The surface we set out to examine lay across the strands and neighbouring loops of YoeB, a bacterial endoribonuclease, with the edge of a helix at one side. The binder covering it was a nanobody.

The target's sequence was: MRLVFEDQGWEDYTSWLKNDRKMLARINRLIEDVKRDPFTGIGKPEPLKYHLPGVWSRRIDDEHRLVYLVTDKEVVILAARYHY

The starting binder's sequence was: EVQLVESGGGLVQPGGSLRLSCAASGFTFRLYFMSWVRQAPGKGLEWVATIEMDESTIYYVDSVKGRFTISRDNAKKSLYLQMNSLRAEDTAVYYCARVGLWISSDGVEAYIDHRGQGTLVTVSS

Modelled complex:
Amino acid sequence: MRLVFEDQGWEDYTSWLKNDRKMLARINRLIEDVKRDPFTGIGKPEPLKYHLPGVWSRRIDDEHRLVYLVTDKEVVILAARYHY
Amino acid sequence: EVQLVESGGGLVQPGGSLRLSCAASGFTFRLYFMSWVRQAPGKGLEWVATIEMDESTIYYVDSVKGRFTISRDNAKKSLYLQMNSLRAEDTAVYYCARVGLWISSDGVEAYIDHRGQGTLVTVSS
């Protein structure tokens, strides 16, 4: 599957470079596992409850989630941190 | 300030077609999931269709599948709904909606963070 970052996902991802390489390594492990199997694996993958089928999340830690859209050809990273 | 302005509603006979448009301003349109939601007389809001930032359609409510097509033009900051084979039960006020994602320790939820004033679609003989 092709990996795509939407603008917010890329901004989140790169925000970890300066201040938390450990978090970035964790996100990288999650992304590799999503590419292997978007629906099962590490981080407790779960679909969103309503209205956005194909959108899934995995836990990065207690506060942050990797949020991604699964299509037939791509995994699109939508977010890679807490957003309130 | 976020503004969403719907247009294109009107009176149409069953089996007819309408095309709704939404002009967006006051935010970076291409960064948001966008939806059409509708409210029939005496009913709550129903999510009709959602389109992601990369213009892929990700949701239609079952009752409109095959009849309605959501689309967007990120350069023009516009959202569209092509409605074909209209039925009486499609009668509603249709709202252009910006979708927010709430991302927390409890999970991820979609919600409508802004909507316009709506445009009325009446399907009647």

Numbering ran sequentially along each chain, without an antibody scheme. Every structure and every change in binding was computed rather than measured. Each variant was built on, and compared with, the best design so far, which we called the baseline.

We began with S105D in the binder's CDR3 loop, where Ser105 made a backbone hydrogen bond to the target's Arg65. Swapping in aspartate was predicted to leave a weaker binder. The variant could not be placed reliably on the target, so no contacts explained the loss.

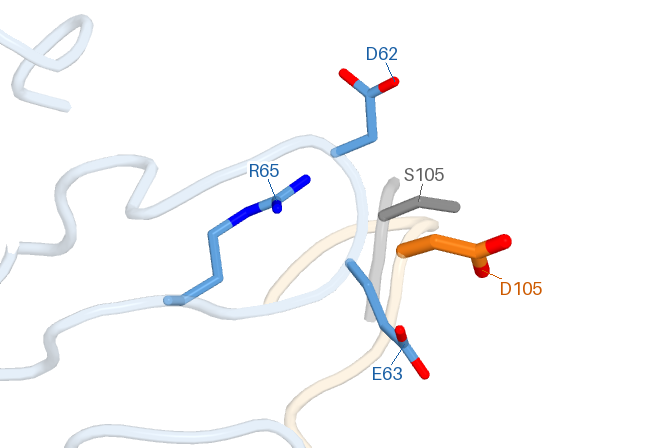
S105D beside target Asp62, Glu63 and Arg65, with the old side chain gray, the new one orange and target residues blue. Only one of the repeated predictions is pictured each time, with dashes for its possible hydrogen bonds; only those that persist from model to model count as bonds in the text.

I58K changed a CDR2 isoleucine that rested against the target's Leu52. Our calculations indicated that it strongly disfavored complex formation. The new arrangement was uncertain, but a charge probably suited this hydrophobic neighbour poorly.

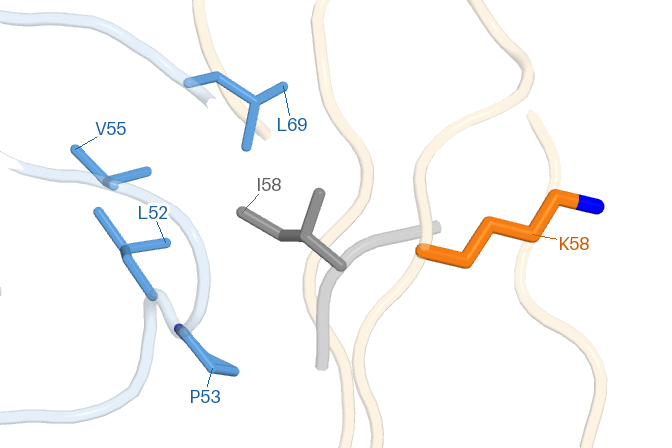
I58K, laid onto the baseline's pose, near target Leu52, Pro53, Val55 and Leu69.

G107W replaced a CDR3 glycine that only grazed the target's Arg65. For this variant, expected binding was weaker than the baseline's. No dependable structure emerged, though the large indole may have been hard to accommodate.

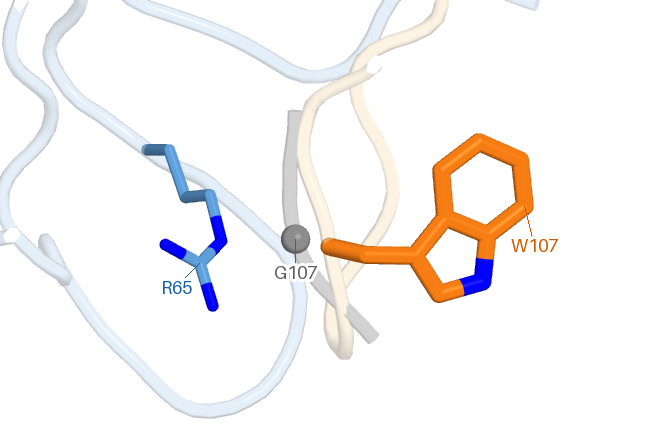
G107W beside target Arg65.

Next door, D106I replaced an aspartate that also just brushed the target's Arg65. Predicted binding moved downward. With the complex poorly defined, we could only guess that the loop preferred a polar residue here.

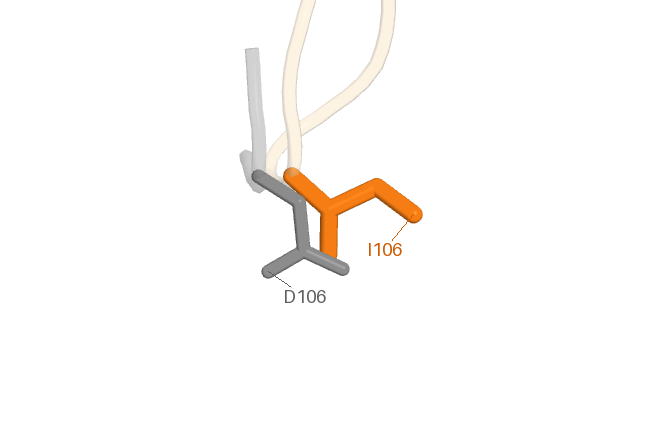
D106I, with no target residue near enough to draw.

I103P altered a CDR3 residue that nestled among the target's Arg65, Val67, Tyr82 and His83 and paired its backbone with that of His83. The computed consequence was a large loss. No trustworthy geometry resulted, but proline lacks an amide hydrogen and restricts the backbone, so it plausibly upset both pairing and packing.

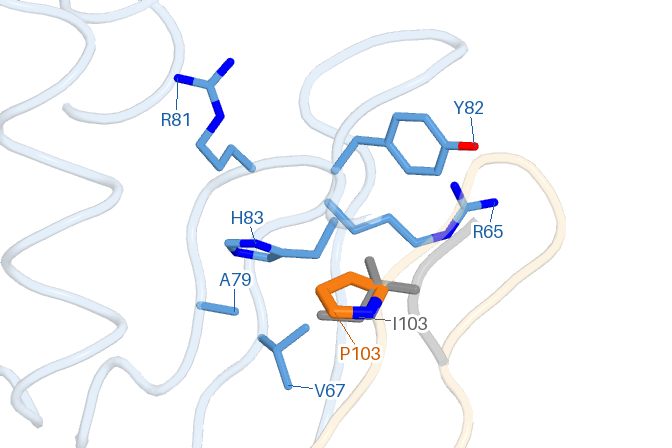
I103P among target Arg65, Val67, Tyr82 and His83.

A110T enlarged a CDR3 alanine that lay against the target's Leu52. Relative to the baseline, modelled binding deteriorated sharply. The new contacts were unresolved, although a branched, polar side chain may have fitted badly in a tight hydrophobic spot.

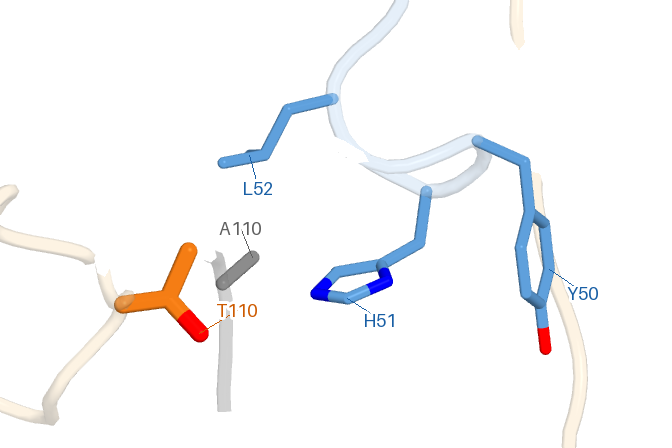
A110T near target Tyr50, His51 and Leu52.

In CDR2, T50V changed a threonine at the fringe of the target's His51 and Leu52. Swapping in valine was predicted to leave about as good a binder. Valine packed against both residues and the binder's Thr57 gained contacts, but its Ile58 left the target's Leu52, perhaps offsetting the gains. We kept threonine.

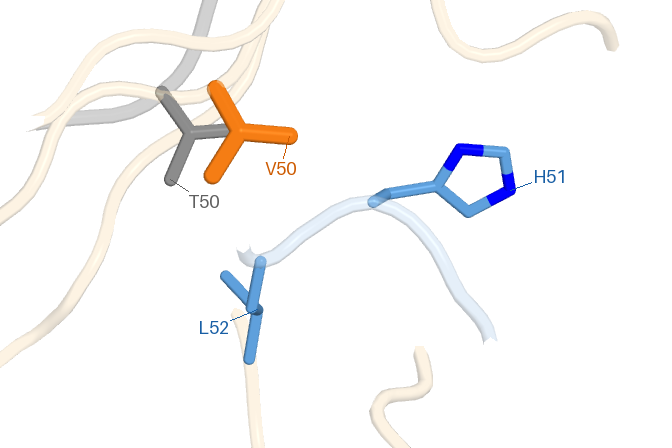
T50V beside target His51 and Leu52.

S104G removed the side chain of a CDR3 serine whose backbone hydrogen-bonded to the target's Arg65. Our calculations indicated that this disfavored the complex. The binder's placement was uncertain, but glycine may have made the loop too flexible.

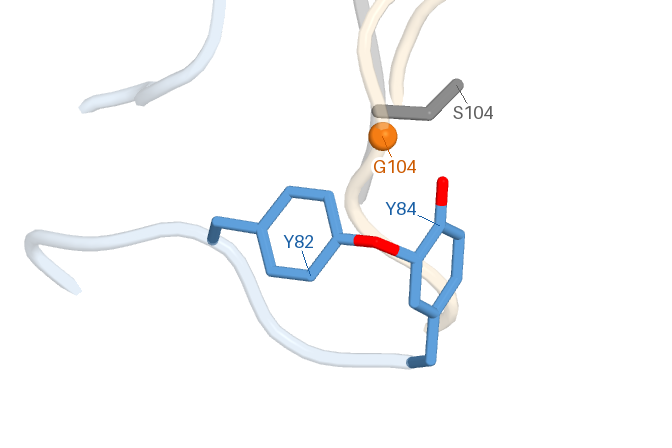
S104G near target Tyr82 and Tyr84.

T50S trimmed the CDR2 threonine that skimmed the target's His51 and Leu52. Expected binding was roughly on par with the baseline's. Serine touched them just as lightly, suggesting that the missing methyl mattered little. The starting design remained the baseline.

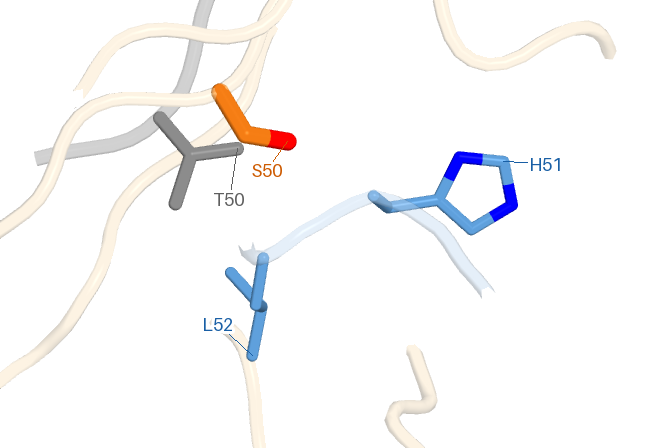
T50S beside target His51 and Leu52.

E52Y replaced a CDR2 glutamate that touched the target's Leu69 and sat near its likewise negative Glu6. Predicted binding went up. The binder's Tyr52 kept the Leu69 contact, reached the target's Leu52 and hydrogen-bonded to the backbone of its Pro53, although the binder's Ile58 and Tyr59 lost some packing. Charge relief and a better fit probably both helped, and this variant became the baseline.

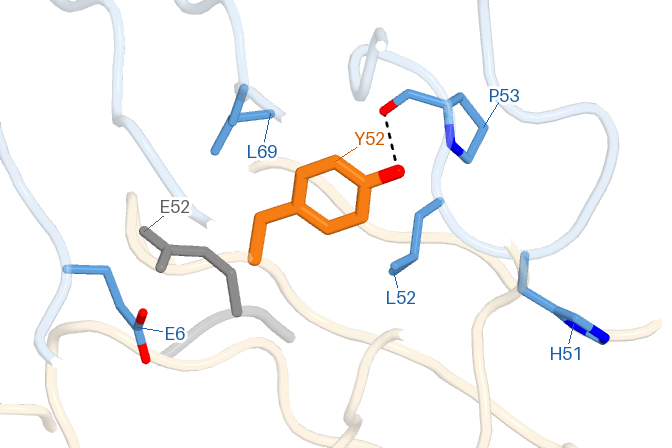
E52Y among target Glu6, Leu52, Pro53 and Leu69.

Y52V then exchanged that tyrosine, which spanned the target's Leu52, Pro53 and Leu69, for valine. The computed result was a large loss. Of those partners, valine retained only Leu69. Since valine was also uncharged, tyrosine's reach and hydrogen bond seemed to matter beyond the removal of a charge.

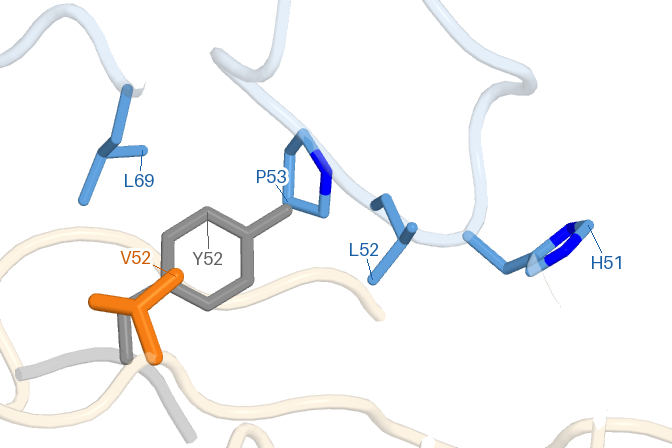
Y52V near target Leu52, Pro53 and Leu69.

G107I returned to the CDR3 glycine at the edge of the target's Arg65. Against the baseline, modelled binding improved. Isoleucine itself scarcely met Arg65, but the backbone of the binder's Asp106 now hydrogen-bonded to it. A beta-branched residue may have shaped the loop in a way that tryptophan, tried on the earlier baseline, had not. We carried G107I forward with E52Y.

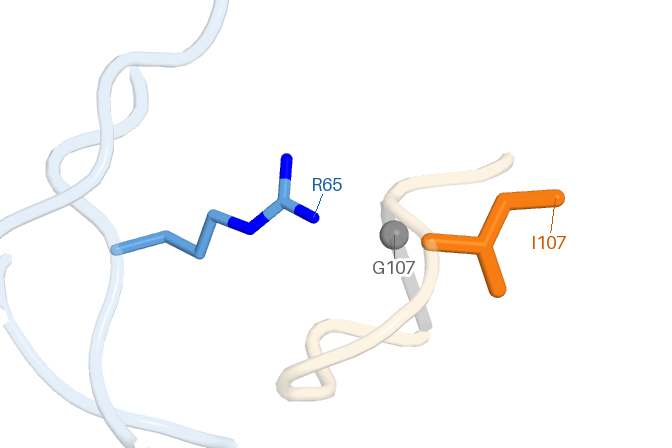
G107I beside target Arg65.

In CDR1, F33I replaced a ring lying on the target's Leu52 and Leu78. Swapping in isoleucine was predicted to give a much weaker binder. It held Leu52 but lost Leu78, which the binder's Leu101 picked up, and the salt bridge from binder Arg30 to target Asp7 vanished, as did the Asp106 hydrogen bond. Isoleucine was probably too short to span the patch.

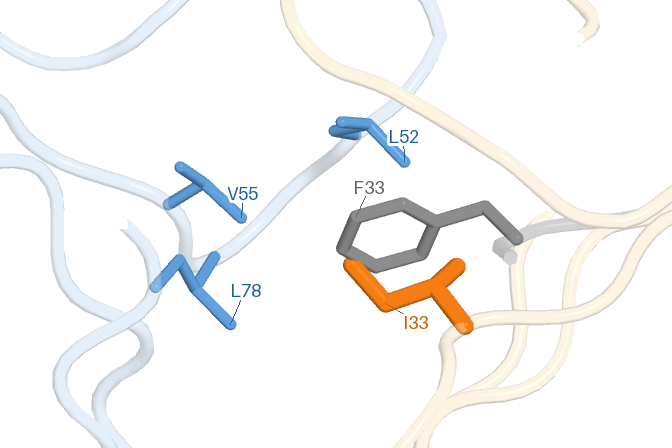
F33I facing target Leu52, Val55 and Leu78.

A110W put tryptophan in place of the CDR3 alanine touching the target's Leu52. Our calculations indicated that it strongly disfavored association. Tryptophan contacted the target's Tyr50, His51 and Leu52 and hydrogen-bonded to the Tyr50 backbone, while the binder's Val99 lost Leu52. These contacts did not readily explain the drop, though together with A110T it suggested limited room.

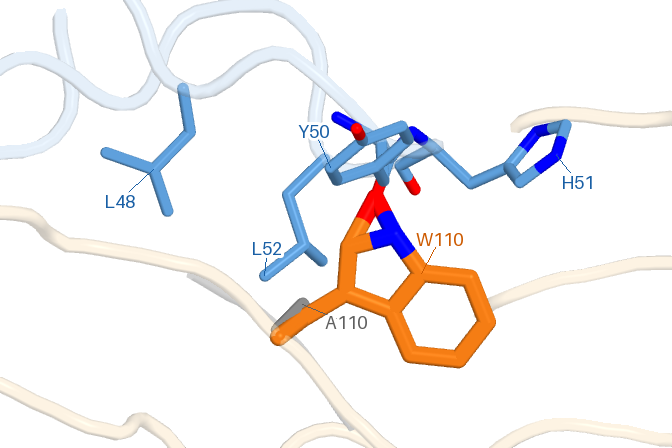
A110W among target Leu48, Tyr50, His51 and Leu52.

L31S changed a CDR1 leucine that leaned on Asp7 in the target's helix. For this variant, expected binding was stronger than the baseline's. Serine hydrogen-bonded to the target's Glu6 and Asp7, and the binder's Phe33 and Leu101 gained packing, although its Arg30 lost the salt bridge. A small hydroxyl group likely suited this acidic edge better than a hydrocarbon did. L31S joined the baseline.

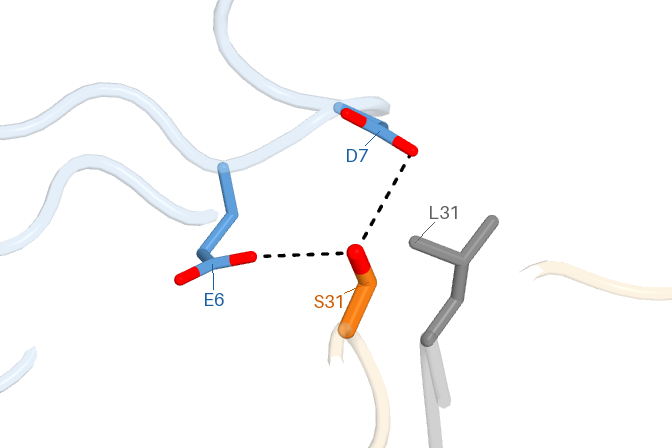
L31S beside target Glu6 and Asp7.

W102Y exchanged a CDR3 tryptophan that rested on the target's Tyr84. Predicted binding moved in neither direction. Tyrosine kept that contact, so either aromatic seemed adequate, and we retained tryptophan.

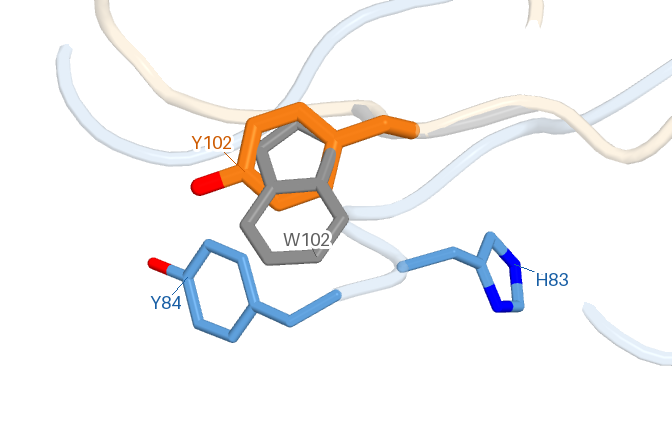
W102Y near target His83 and Tyr84.

T50R revisited the CDR2 threonine, now in faint contact with the target's Leu52. The computed consequence was essentially no difference. Arginine lay along the target's His51 and hydrogen-bonded to its backbone, while the binder's Val99 lost Leu52, possibly an even trade. Threonine stayed.

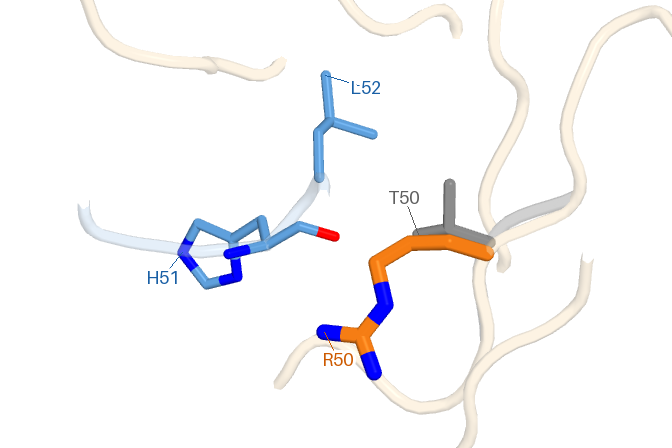
T50R beside target His51 and Leu52.

F33W enlarged the CDR1 ring that now covered the target's Leu52, Val55 and Leu78. Relative to the baseline, modelled binding fell steeply. Tryptophan traded Leu78 for Leu69. The binder's Tyr52 gave up its packing on target Leu52 and its bond to Pro53, bonding to Glu6 instead, and binder Ser31 lost its bond to target Asp7. The bigger ring apparently displaced its neighbours.

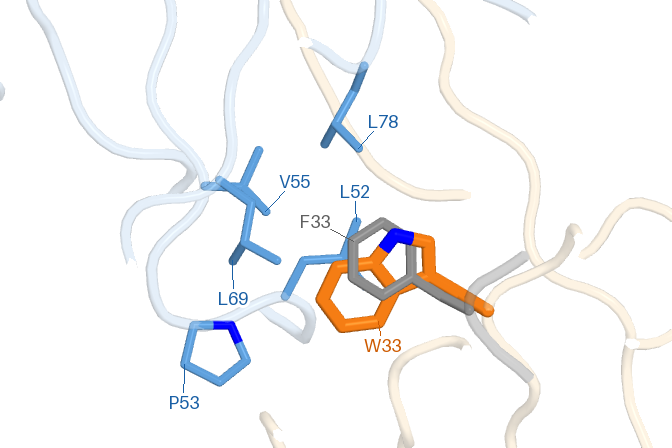
F33W among target Leu52, Pro53, Val55, Leu69 and Leu78.

I103T changed the CDR3 isoleucine seated among the target's Arg65, Val67, Tyr82 and His83. Swapping in threonine was predicted to leave a far weaker binder. Threonine preserved the backbone pairing with His83 and added a hydrogen bond to that backbone, but the packing disappeared. Hydrophobic filling therefore seemed worth more here than added polarity.

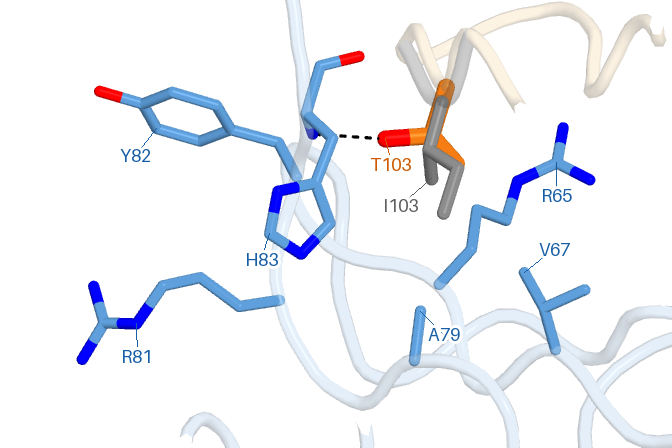
I103T among target Arg65, Val67, Tyr82 and His83.

The best design overall combined E52Y, G107I and L31S. Its predicted binding ranked far above the start's, and its interface was modelled with confidence.

Its sequence was: EVQLVESGGGLVQPGGSLRLSCAASGFTFRSYFMSWVRQAPGKGLEWVATIYMDESTIYYVDSVKGRFTISRDNAKKSLYLQMNSLRAEDTAVYYCARVGLWISSDIVEAYIDHRGQGTLVTVSS

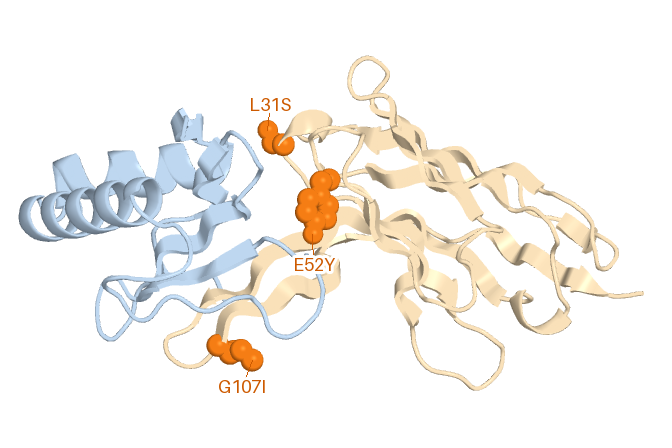
The whole final complex, with the target pale blue, the binder pale orange and side chains differing from the start as orange spheres.

So what did YoeB want from a binder? On the hydrophobic patch formed by its Leu52, Val55, Leu69 and Leu78, the predictions favored closely sized binder residues: phenylalanine at 33, a small alanine at 110, and a tyrosine at 52 that could both pack and hydrogen-bond to the target's backbone. Beside the target's acidic Glu6 and Asp7, they favored a small hydrogen-bonding serine at binder position 31.

Around the target's Arg65 and its C-terminal residues, the predictions favored a CDR3 with hydrophobic Ile103, a backbone from 104 to 106 presented to Arg65, and isoleucine at 107. Binder Val108 supplied further packing but was never varied. Binder position 102 accepted either aromatic tried, and position 50 tolerated small, hydrophobic and charged side chains.

In the binder, the predictions argued against glutamate or valine at 52, lysine at 58, a smaller or larger residue at 33, and extra bulk at 110. They also disfavored proline or threonine at 103, glycine at 104, aspartate at 105, isoleucine at 106 and tryptophan at 107. Added contacts alone did not ensure better predicted binding, and a side chain also seemed to need to fit among its own neighbours.